The target, a DUF1722 domain-containing protein from Gammaproteobacteria: MESLSECYFVEMMRILKIRATRKNHVNVLQHLQGFLKNDIDKEDKAELVETILQYREGLVPLIVPIVLMRHHFRRHPKPFVNNCKYLAPHPSELTLLNTL

The starting binder, a nanobody: QVQLVESGGGLVQAGGSLRLSCAASRRTSSIYVNAWFRQAPGKEREFVAKIFRKSGITTYGDSVKGRFTISRDNAEYLVYLQMDSLKPEDTAVYYCAAKDFRKGIFNFDEYDYWGQGTQVTVSS

The predicted pose of the binder on its target:
């Protein structure tokens, strides 16, 4: 429930043409990771955490943790996450995510 | 207790190639990241490359992108750094490092195991 509100927050900022900060994205990714806690093993969890940290430190663009997160949710579907557009960006937004 | 040992360092001319290897003193299934760092005299330690064991996702420092390649041999528990198109600026001591998901601290610069380093010198 609360993780969906953070997805909604980022989507609302996008609709209002307010750019979400790097910290906003890290916060959303970390909350989405929480939905996988019981579904993925310790190594998968460690990889997700590290990938989010790489984005935070500017070493990878945002698309990298998004793609990895989307991979795990495809394998472990959560109905309430399926309604979150954050993980399914529009094609034109994919170019923007590669620059973030 | 895991110890990492680098090998393959040496002297090479600019434009040349070297391949560094990193071996663990014992096999462990809980290492999930292998990485290379380097430190030139008088400079701070610089991230070079990392590889995730499970996904195979690799990340490179900006100064080495397109020239260096990190890889793993999972059967032998070996990690490699292929360094091509070497420049004098690549001269440094190169360290391999690893993270263990059982140690539990997930910080970018915090690695659980470090090697002793191997010298790479690139002459012009």
């Amino acid at each position: 429930m609360e993780s969906l509100s953070e997805c909604y927050f980022v989507e609302m900022m996008r609709i209002l043409k307010i750019r979400a900060t790097r910290k906003n994205h890290v916060n959303v990714l970390q909350h989405l990771q929480g939905f996988l806690k019981n579904d993925i093993d310790k190594e998968d969890k460690a990889e997700l955490v590290e990938t989010i940290l790489q984005y935070r430190e500017g070493l990878v663009p945002l698309i990298v943790p998004i793609v990895l997160m989307r991979h795990h949710f495809r394998r472990h579907p959560k109905p309430f996450v399926n309604n979150c557009k954050y993980l399914a960006p529009h094609p034109s937004e994919l170019t923007l995510l590669n620059t973030l | 207790q895991v110890q990492l040992v680098e090998s393959g360092g040496g002297l090479v001319q600019a434009g040349g190639s070297l391949r560094l290897s990193c071996a663990a003193s014992r096999r462990t299934s809980s290492i999930y990241v292998n990485a290379w760092f380097r430190q030139a005299p008088g400079k701070e330690r610089e991230f070079v490359a990392k590889i995730f064991r499970k996904s195979g996702i690799t990340t490179y420092g900006d100064s080495v992108k397109g020239r260096f390649t990190i890889s793993r041999d999972n059967a032998e528990y070996l990690v490699y750094l292929q360094m091509d198109s070497l420049k004098p600026e690549d001269t440094a001591v190169y360290y391999c490092a690893a993270k263990d998901f059982r140690k539990g601290i997930f910080n970018f610069d915090e690695y659980d195991y470090w090697g002793q380093g191997t010298q790479v010198t690139v002459s012009s």

The site is a largely helical, acidic surface. Target Asp41, Glu43, Asp44, Glu47 and Glu50 supply negative charge, with nonpolar Ala46, Val49, Leu53 and Leu59 alongside, and the nanobody meets them with all three of its binding loops, CDR1 to CDR3. Numbering is sequential along each chain and follows no antibody scheme. Every structure and effect described here is a computed prediction, not a measurement. Each trial makes replacements in the working design, the best nanobody so far.

The first trial, F101E, replaces a CDR3 ring that rests against target Lys42 and Glu43. It is expected to hurt badly. No reliable binding pose emerges, plausibly because glutamate gives up the packing and brings negative charge near target Glu43.

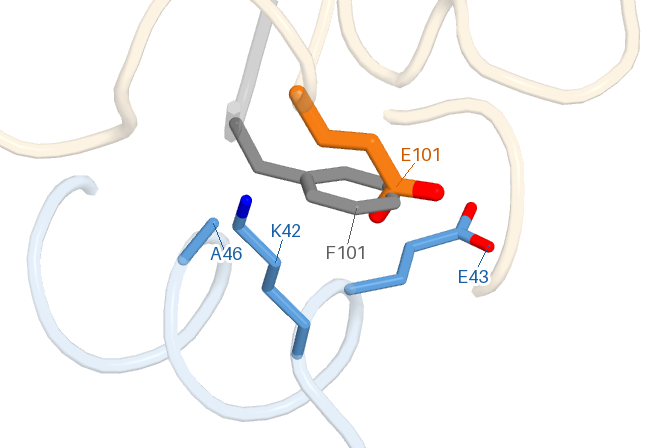
F101E, with the old side chain gray, the new one orange, and target Lys42, Glu43 and Ala46 blue. In every panel, a dashed line is a polar contact in that particular model; the text goes by what most predictions agree on, which may be fewer bonds.

In K50Y/T59W/K99H/F106L, both original lysines form salt bridges to target Glu50, Thr59 hydrogen-bonds to target Gln54, and Phe106 covers target Ala46 and Val49. This combination is predicted to hurt greatly. The binder cannot be placed with confidence; the lost charge pairs are a likely cause, though no replacement is isolated.

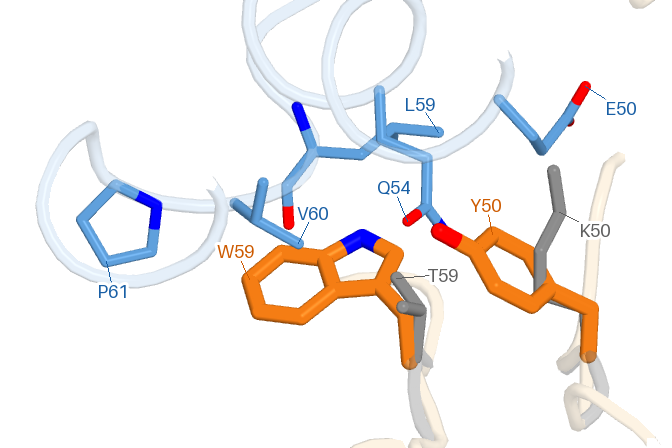
T59W and K50Y laid onto the earlier pose, near target Glu50, Gln54 and Leu59.

F108Y adds a hydroxyl to a CDR3 ring lying against target Glu57 and Leu59. Little difference is expected, and Phe108 stays. Tyrosine keeps both contacts, suggesting that the hydroxyl adds little. Nearby, binder Phe106 leaves target Ala46 and Val49, while binder Ile105 reaches Ala46.

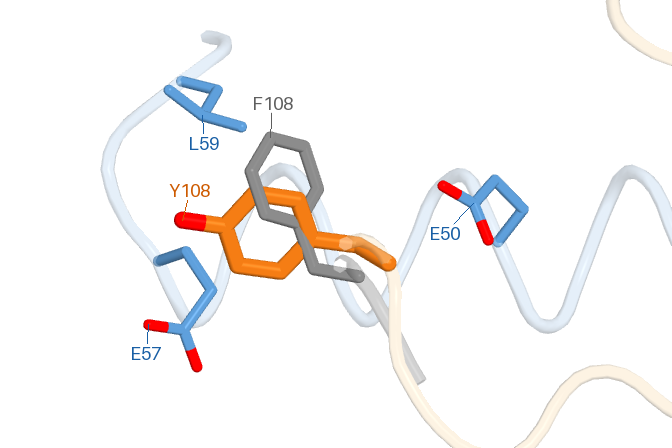
F108Y beside target Glu50, Glu57 and Leu59.

Y32V/F52G/R53P/S55A alters two rings that together span target Glu43 to Gln54, along with Arg53's salt bridge to target Glu43 and Ser55's hydrogen bond to target Glu47. The set is expected to hurt severely. No dependable complex results, perhaps because so much packing and polar contact disappear together, while glycine and proline may also reshape CDR2.

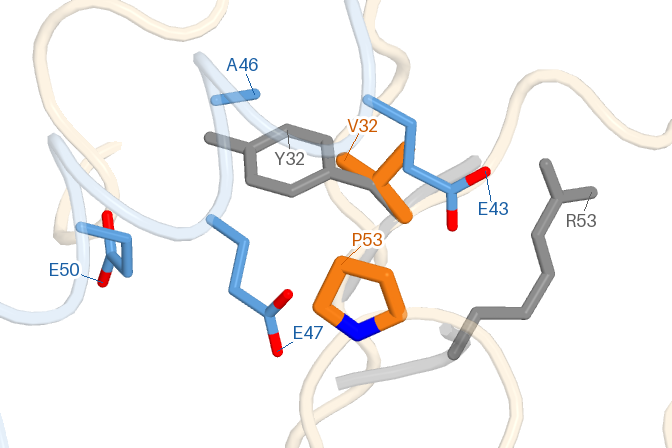
Y32V and R53P on the earlier pose, with target Glu43, Ala46 and Glu47.

F106R puts a charged side chain in place of the CDR3 ring on target Ala46 and Val49. The replacement is expected to help and enters the working design. Arg106 only grazes target Leu53, but binder Ile105 now settles onto Ala46 and Val49. The benefit may therefore come from the neighbouring isoleucine fitting this nonpolar patch, more than from arginine's own contact.

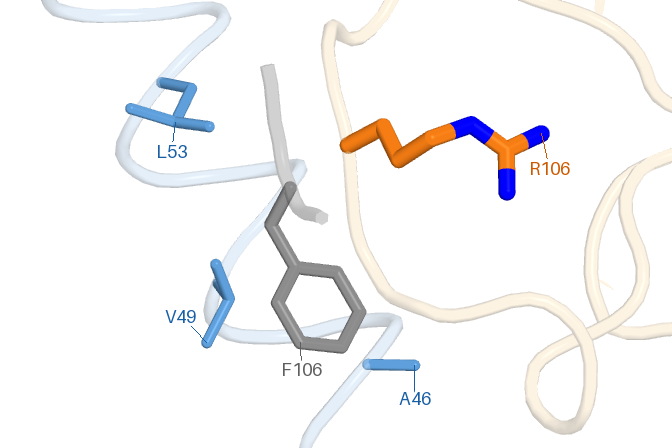
F106R with target Ala46, Val49 and Leu53.

In S29T/K50L/R53S/F108S, binder Ser29 lies at the fringe of the site, Lys50 and Arg53 pair with target Glu50 and Glu43, and Phe108 contacts target Glu50, Glu57 and Leu59. Together the replacements are expected to hurt greatly. The pose becomes uncertain, probably reflecting the joint loss of two positive charges and a large nonpolar group.

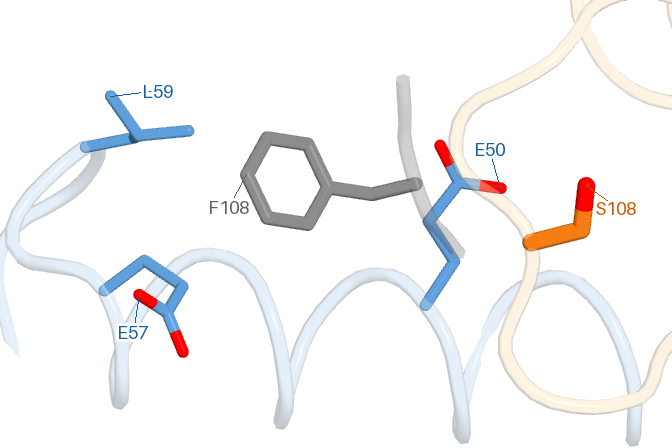
F108S on the earlier pose, near target Glu50, Glu57 and Leu59.

F108L exchanges that same ring, on target Glu50, Glu57 and Leu59, for a smaller, branched side chain. Predicted to help, it is carried forward with Arg106. Leu108 gives up target Leu59 but adds Leu53 and Gln54, which suggests that it nestles against the helix better than a flat ring does.

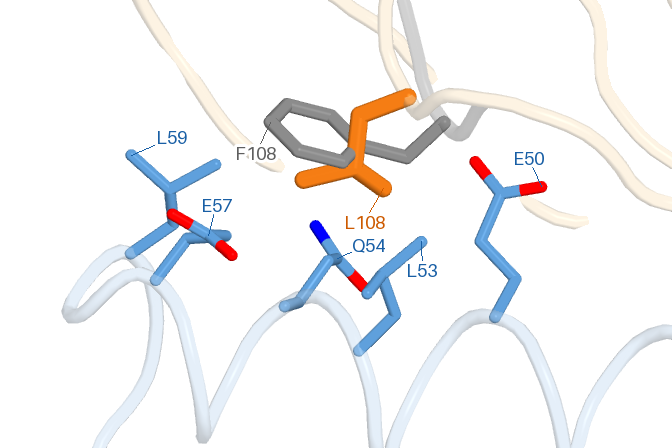
F108L among target Glu50, Leu53, Gln54, Glu57 and Leu59.

I57K introduces a charge where CDR2 leans on target Val64. This is expected to hurt badly. Lys57 makes only glancing contact with target Glu47 and Val64, and binder Lys50 loses its packing against target Gln54. Even on an acidic target, this spot appears to prefer a nonpolar partner.

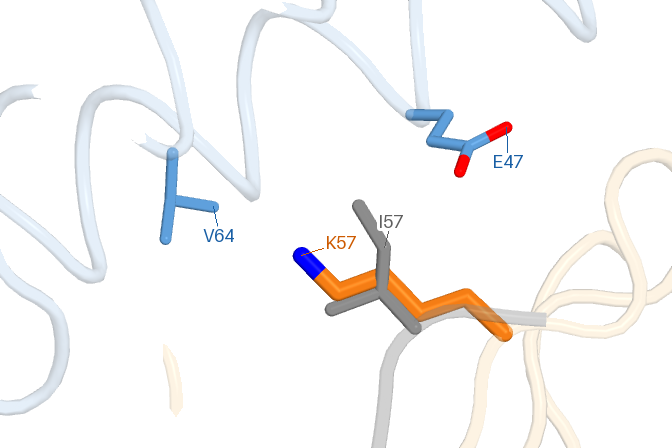
I57K with target Glu47 and Val64.

K50R keeps the charge of a CDR2 residue that pairs with target Glu50 and lies against Gln54. The exchange is expected to hurt. Arg50 merely brushes target Glu50, Gln54 and Leu59, with no salt bridge, so its longer, flat-ended side chain probably positions the charge poorly.

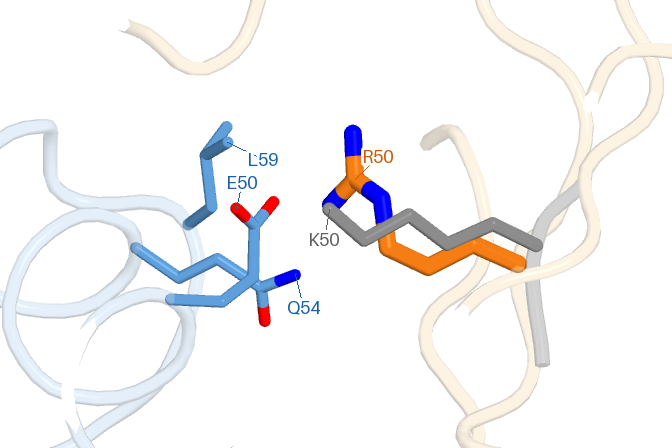
K50R near target Glu50, Gln54 and Leu59.

S29G removes a CDR1 side chain that scarcely reaches target Glu43. It is expected neither to help nor to hurt, and Ser29 remains. Glycine has the same faint contact, as befits a peripheral position.

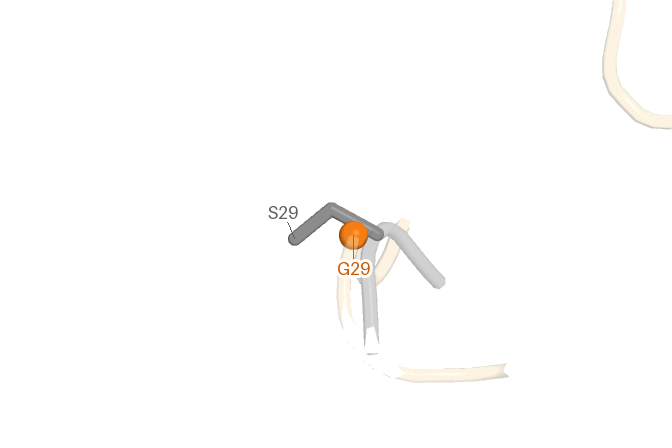
S29G, with no target residue close enough to be drawn.

F52Y adds a hydroxyl to the CDR2 ring lying across target Glu47, Glu50 and Gln54. The prediction is that it hurts. Tyr52 gains hydrogen bonds to Glu50 and Gln54, but binder Lys50 trades its salt bridge and packing for a hydrogen bond to Gln54, and binder Thr59 loses its own bond to that residue. The new bonds seem to displace more valuable ones.

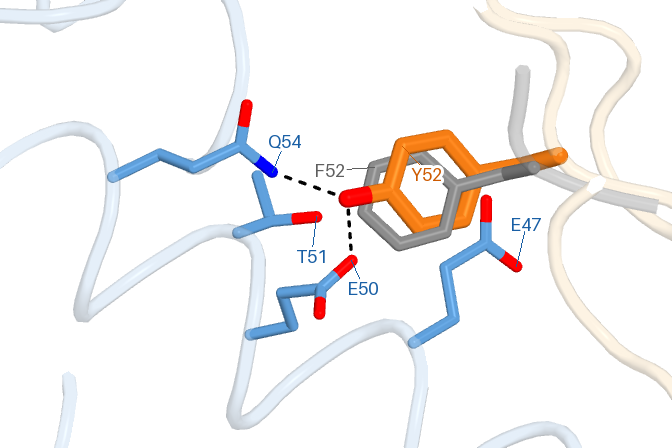
F52Y against target Glu47, Glu50 and Gln54.

Y32I/F52T/I105T/R106W replaces both rings over target Glu47, the isoleucine on target Ala46 and Val49, and the arginine skimming target Leu53. These changes are expected to hurt severely. No convincing pose is found, possibly because three well-packed side chains become smaller at once.

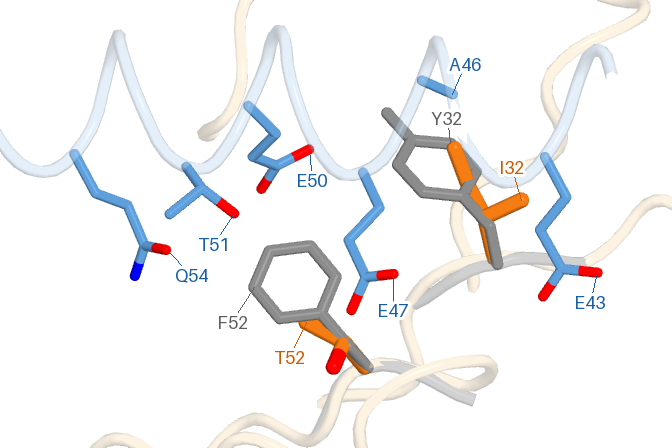
Y32I and F52T on the earlier pose, with target Glu43, Glu47, Glu50 and Gln54.

L108Y puts a ring where leucine contacts target Glu50, Leu53, Gln54 and Glu57. It is expected to hurt. Tyr108 packs against only target Glu57 and Leu59, and binder Tyr32 loses a hydrogen bond to target Glu50, although binder Ile57 gains target Leu68. Tyrosine matches phenylalanine here but trails leucine, probably because neither ring engages Leu53 and Gln54.

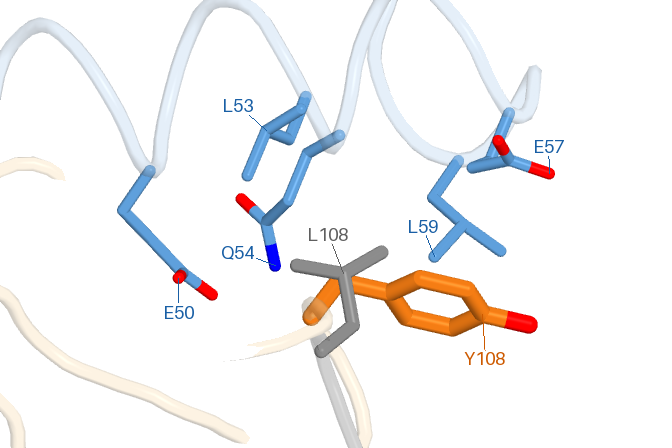
L108Y with target Leu53, Gln54, Glu57 and Leu59.

S29N/K50Y/F52L/K99A changes the peripheral serine, both lysines paired with target Glu50, and the ring across target Glu47, Glu50 and Gln54. The combination is predicted to hurt greatly. The binding mode is unresolved, and the loss of both salt bridges is again a reasonable but unproven explanation.

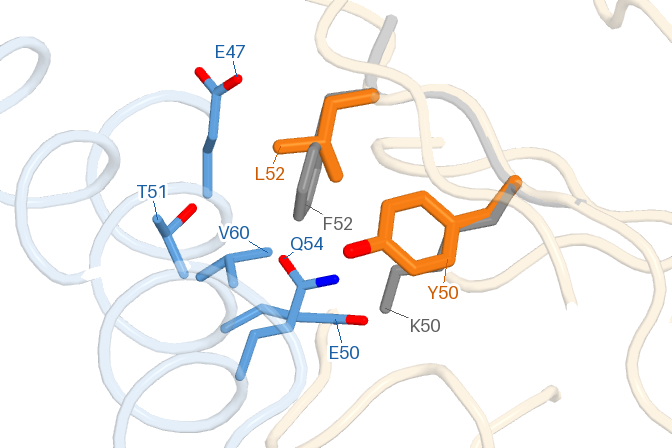
F52L and K50Y on the earlier pose, near target Glu47, Glu50 and Gln54.

Y32W/K54R/T59Y/L108E involves the ring on target Glu43, Ala46 and Glu47, the lysine bridging target Asp41 and Asp44, the threonine bonded to target Gln54, and the leucine against target Leu53. This set is expected to hurt badly. It yields no trustworthy pose; three larger side chains may crowd the interface, and Glu108 would face target Glu50 and Glu57.

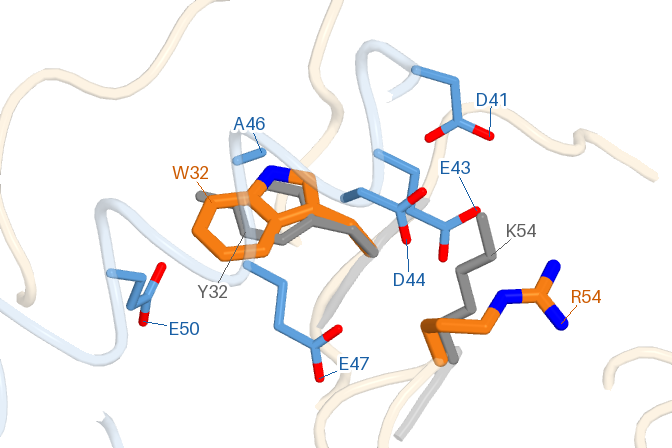
K54R and Y32W on the earlier pose, with target Asp41, Glu43, Asp44 and Glu47.

Y32F/F52L/F101W/R106F alters the two rings over target Glu47, the ring on target Lys42 and Glu43, and the arginine near target Leu53. The set is expected to help and becomes part of the working design. Phe32 keeps its packing without the hydrogen bond to target Glu50, and Leu52 retains target Glu47 and Glu50. Trp101 extends to target Ala46, while Phe106 shares target Val49 with binder Ile105.

Elsewhere, binder Arg53 and Lys54 gain backbone hydrogen bonds to target Glu47, and binder Val33 meets target Glu50 as Leu108 leaves it. Closer seating of CDR2 may explain the gain, but no single replacement can take the credit.

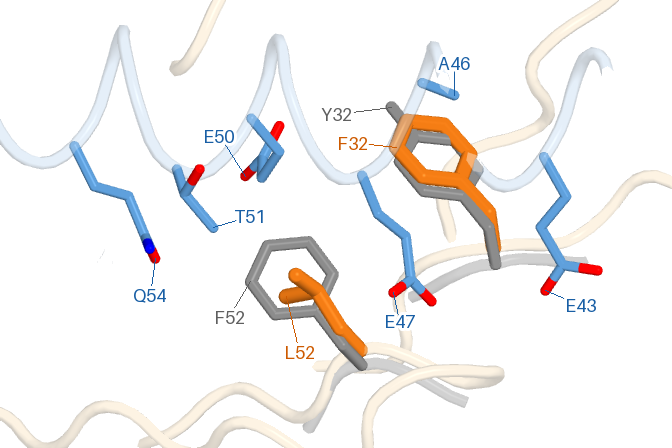
Y32F and F52L with target Glu43, Ala46, Glu47 and Glu50.

F32Y/L52F/S55G/T59A reverts two residues lying over target Glu47 and removes the hydroxyls by which Ser55 and Thr59 bond to target Glu47 and Gln54. It is expected to hurt greatly. The pose is no longer well defined. Since both restored rings are tolerated in earlier designs, suspicion falls on the lost hydroxyls, although the rings might fit poorly in their new surroundings.

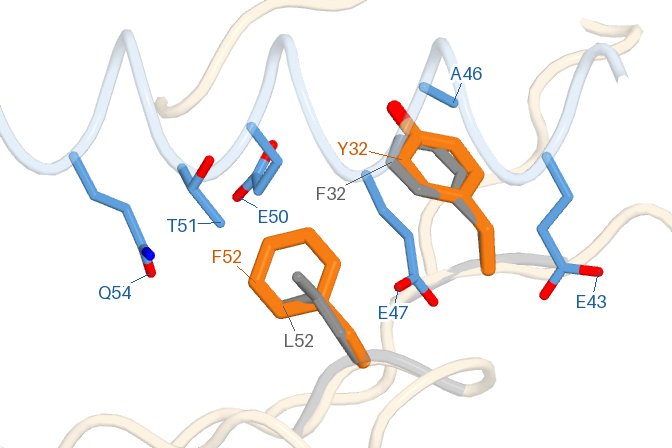
F32Y and L52F on the earlier pose, near target Glu43, Glu47, Glu50 and Gln54.

The best design overall carries Y32F/F52L/F101W/F108L, with position 106 back at phenylalanine. Together these replacements are expected to help greatly relative to the start, though the modelled interface is only moderately certain.

Its sequence: QVQLVESGGGLVQAGGSLRLSCAASRRTSSIFVNAWFRQAPGKEREFVAKILRKSGITTYGDSVKGRFTISRDNAEYLVYLQMDSLKPEDTAVYYCAAKDWRKGIFNLDEYDYWGQGTQVTVSS

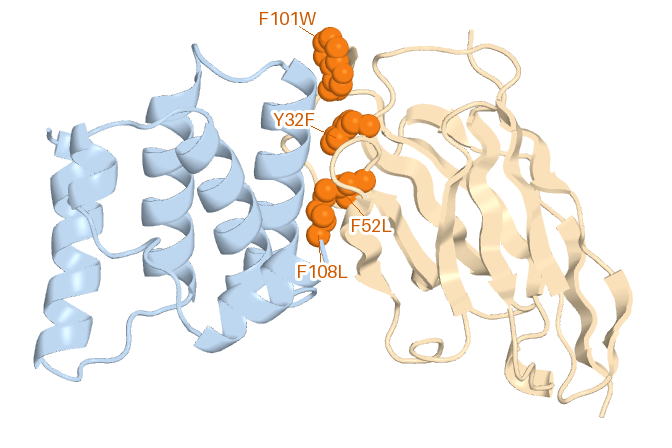
The final complex, with the target pale blue, the binder pale orange, and side chains that differ from the start as orange spheres.

The predictions favor a binder that meets this acidic surface with precisely placed lysines: Lys50 and Lys99 at target Glu50, and Lys54 at target Asp41 and Asp44. Small hydroxyl-bearing residues at binder positions 55 and 59 supply hydrogen bonds to target Glu47 and Gln54. Around them, the favored packing is nonpolar, combining Phe32, Leu52 and Trp101 along the helix with Ile105 on target Ala46 and Val49, Ile57 on target Val64, and leucine in preference to a ring at 108. Binder position 29 appears to matter little, and 106 accepts arginine or phenylalanine depending on context. The predictions argue against glutamate at 101, lysine at 57, arginine at 50, tyrosine at 52, and removing several salt bridges or hydrogen bonds at once.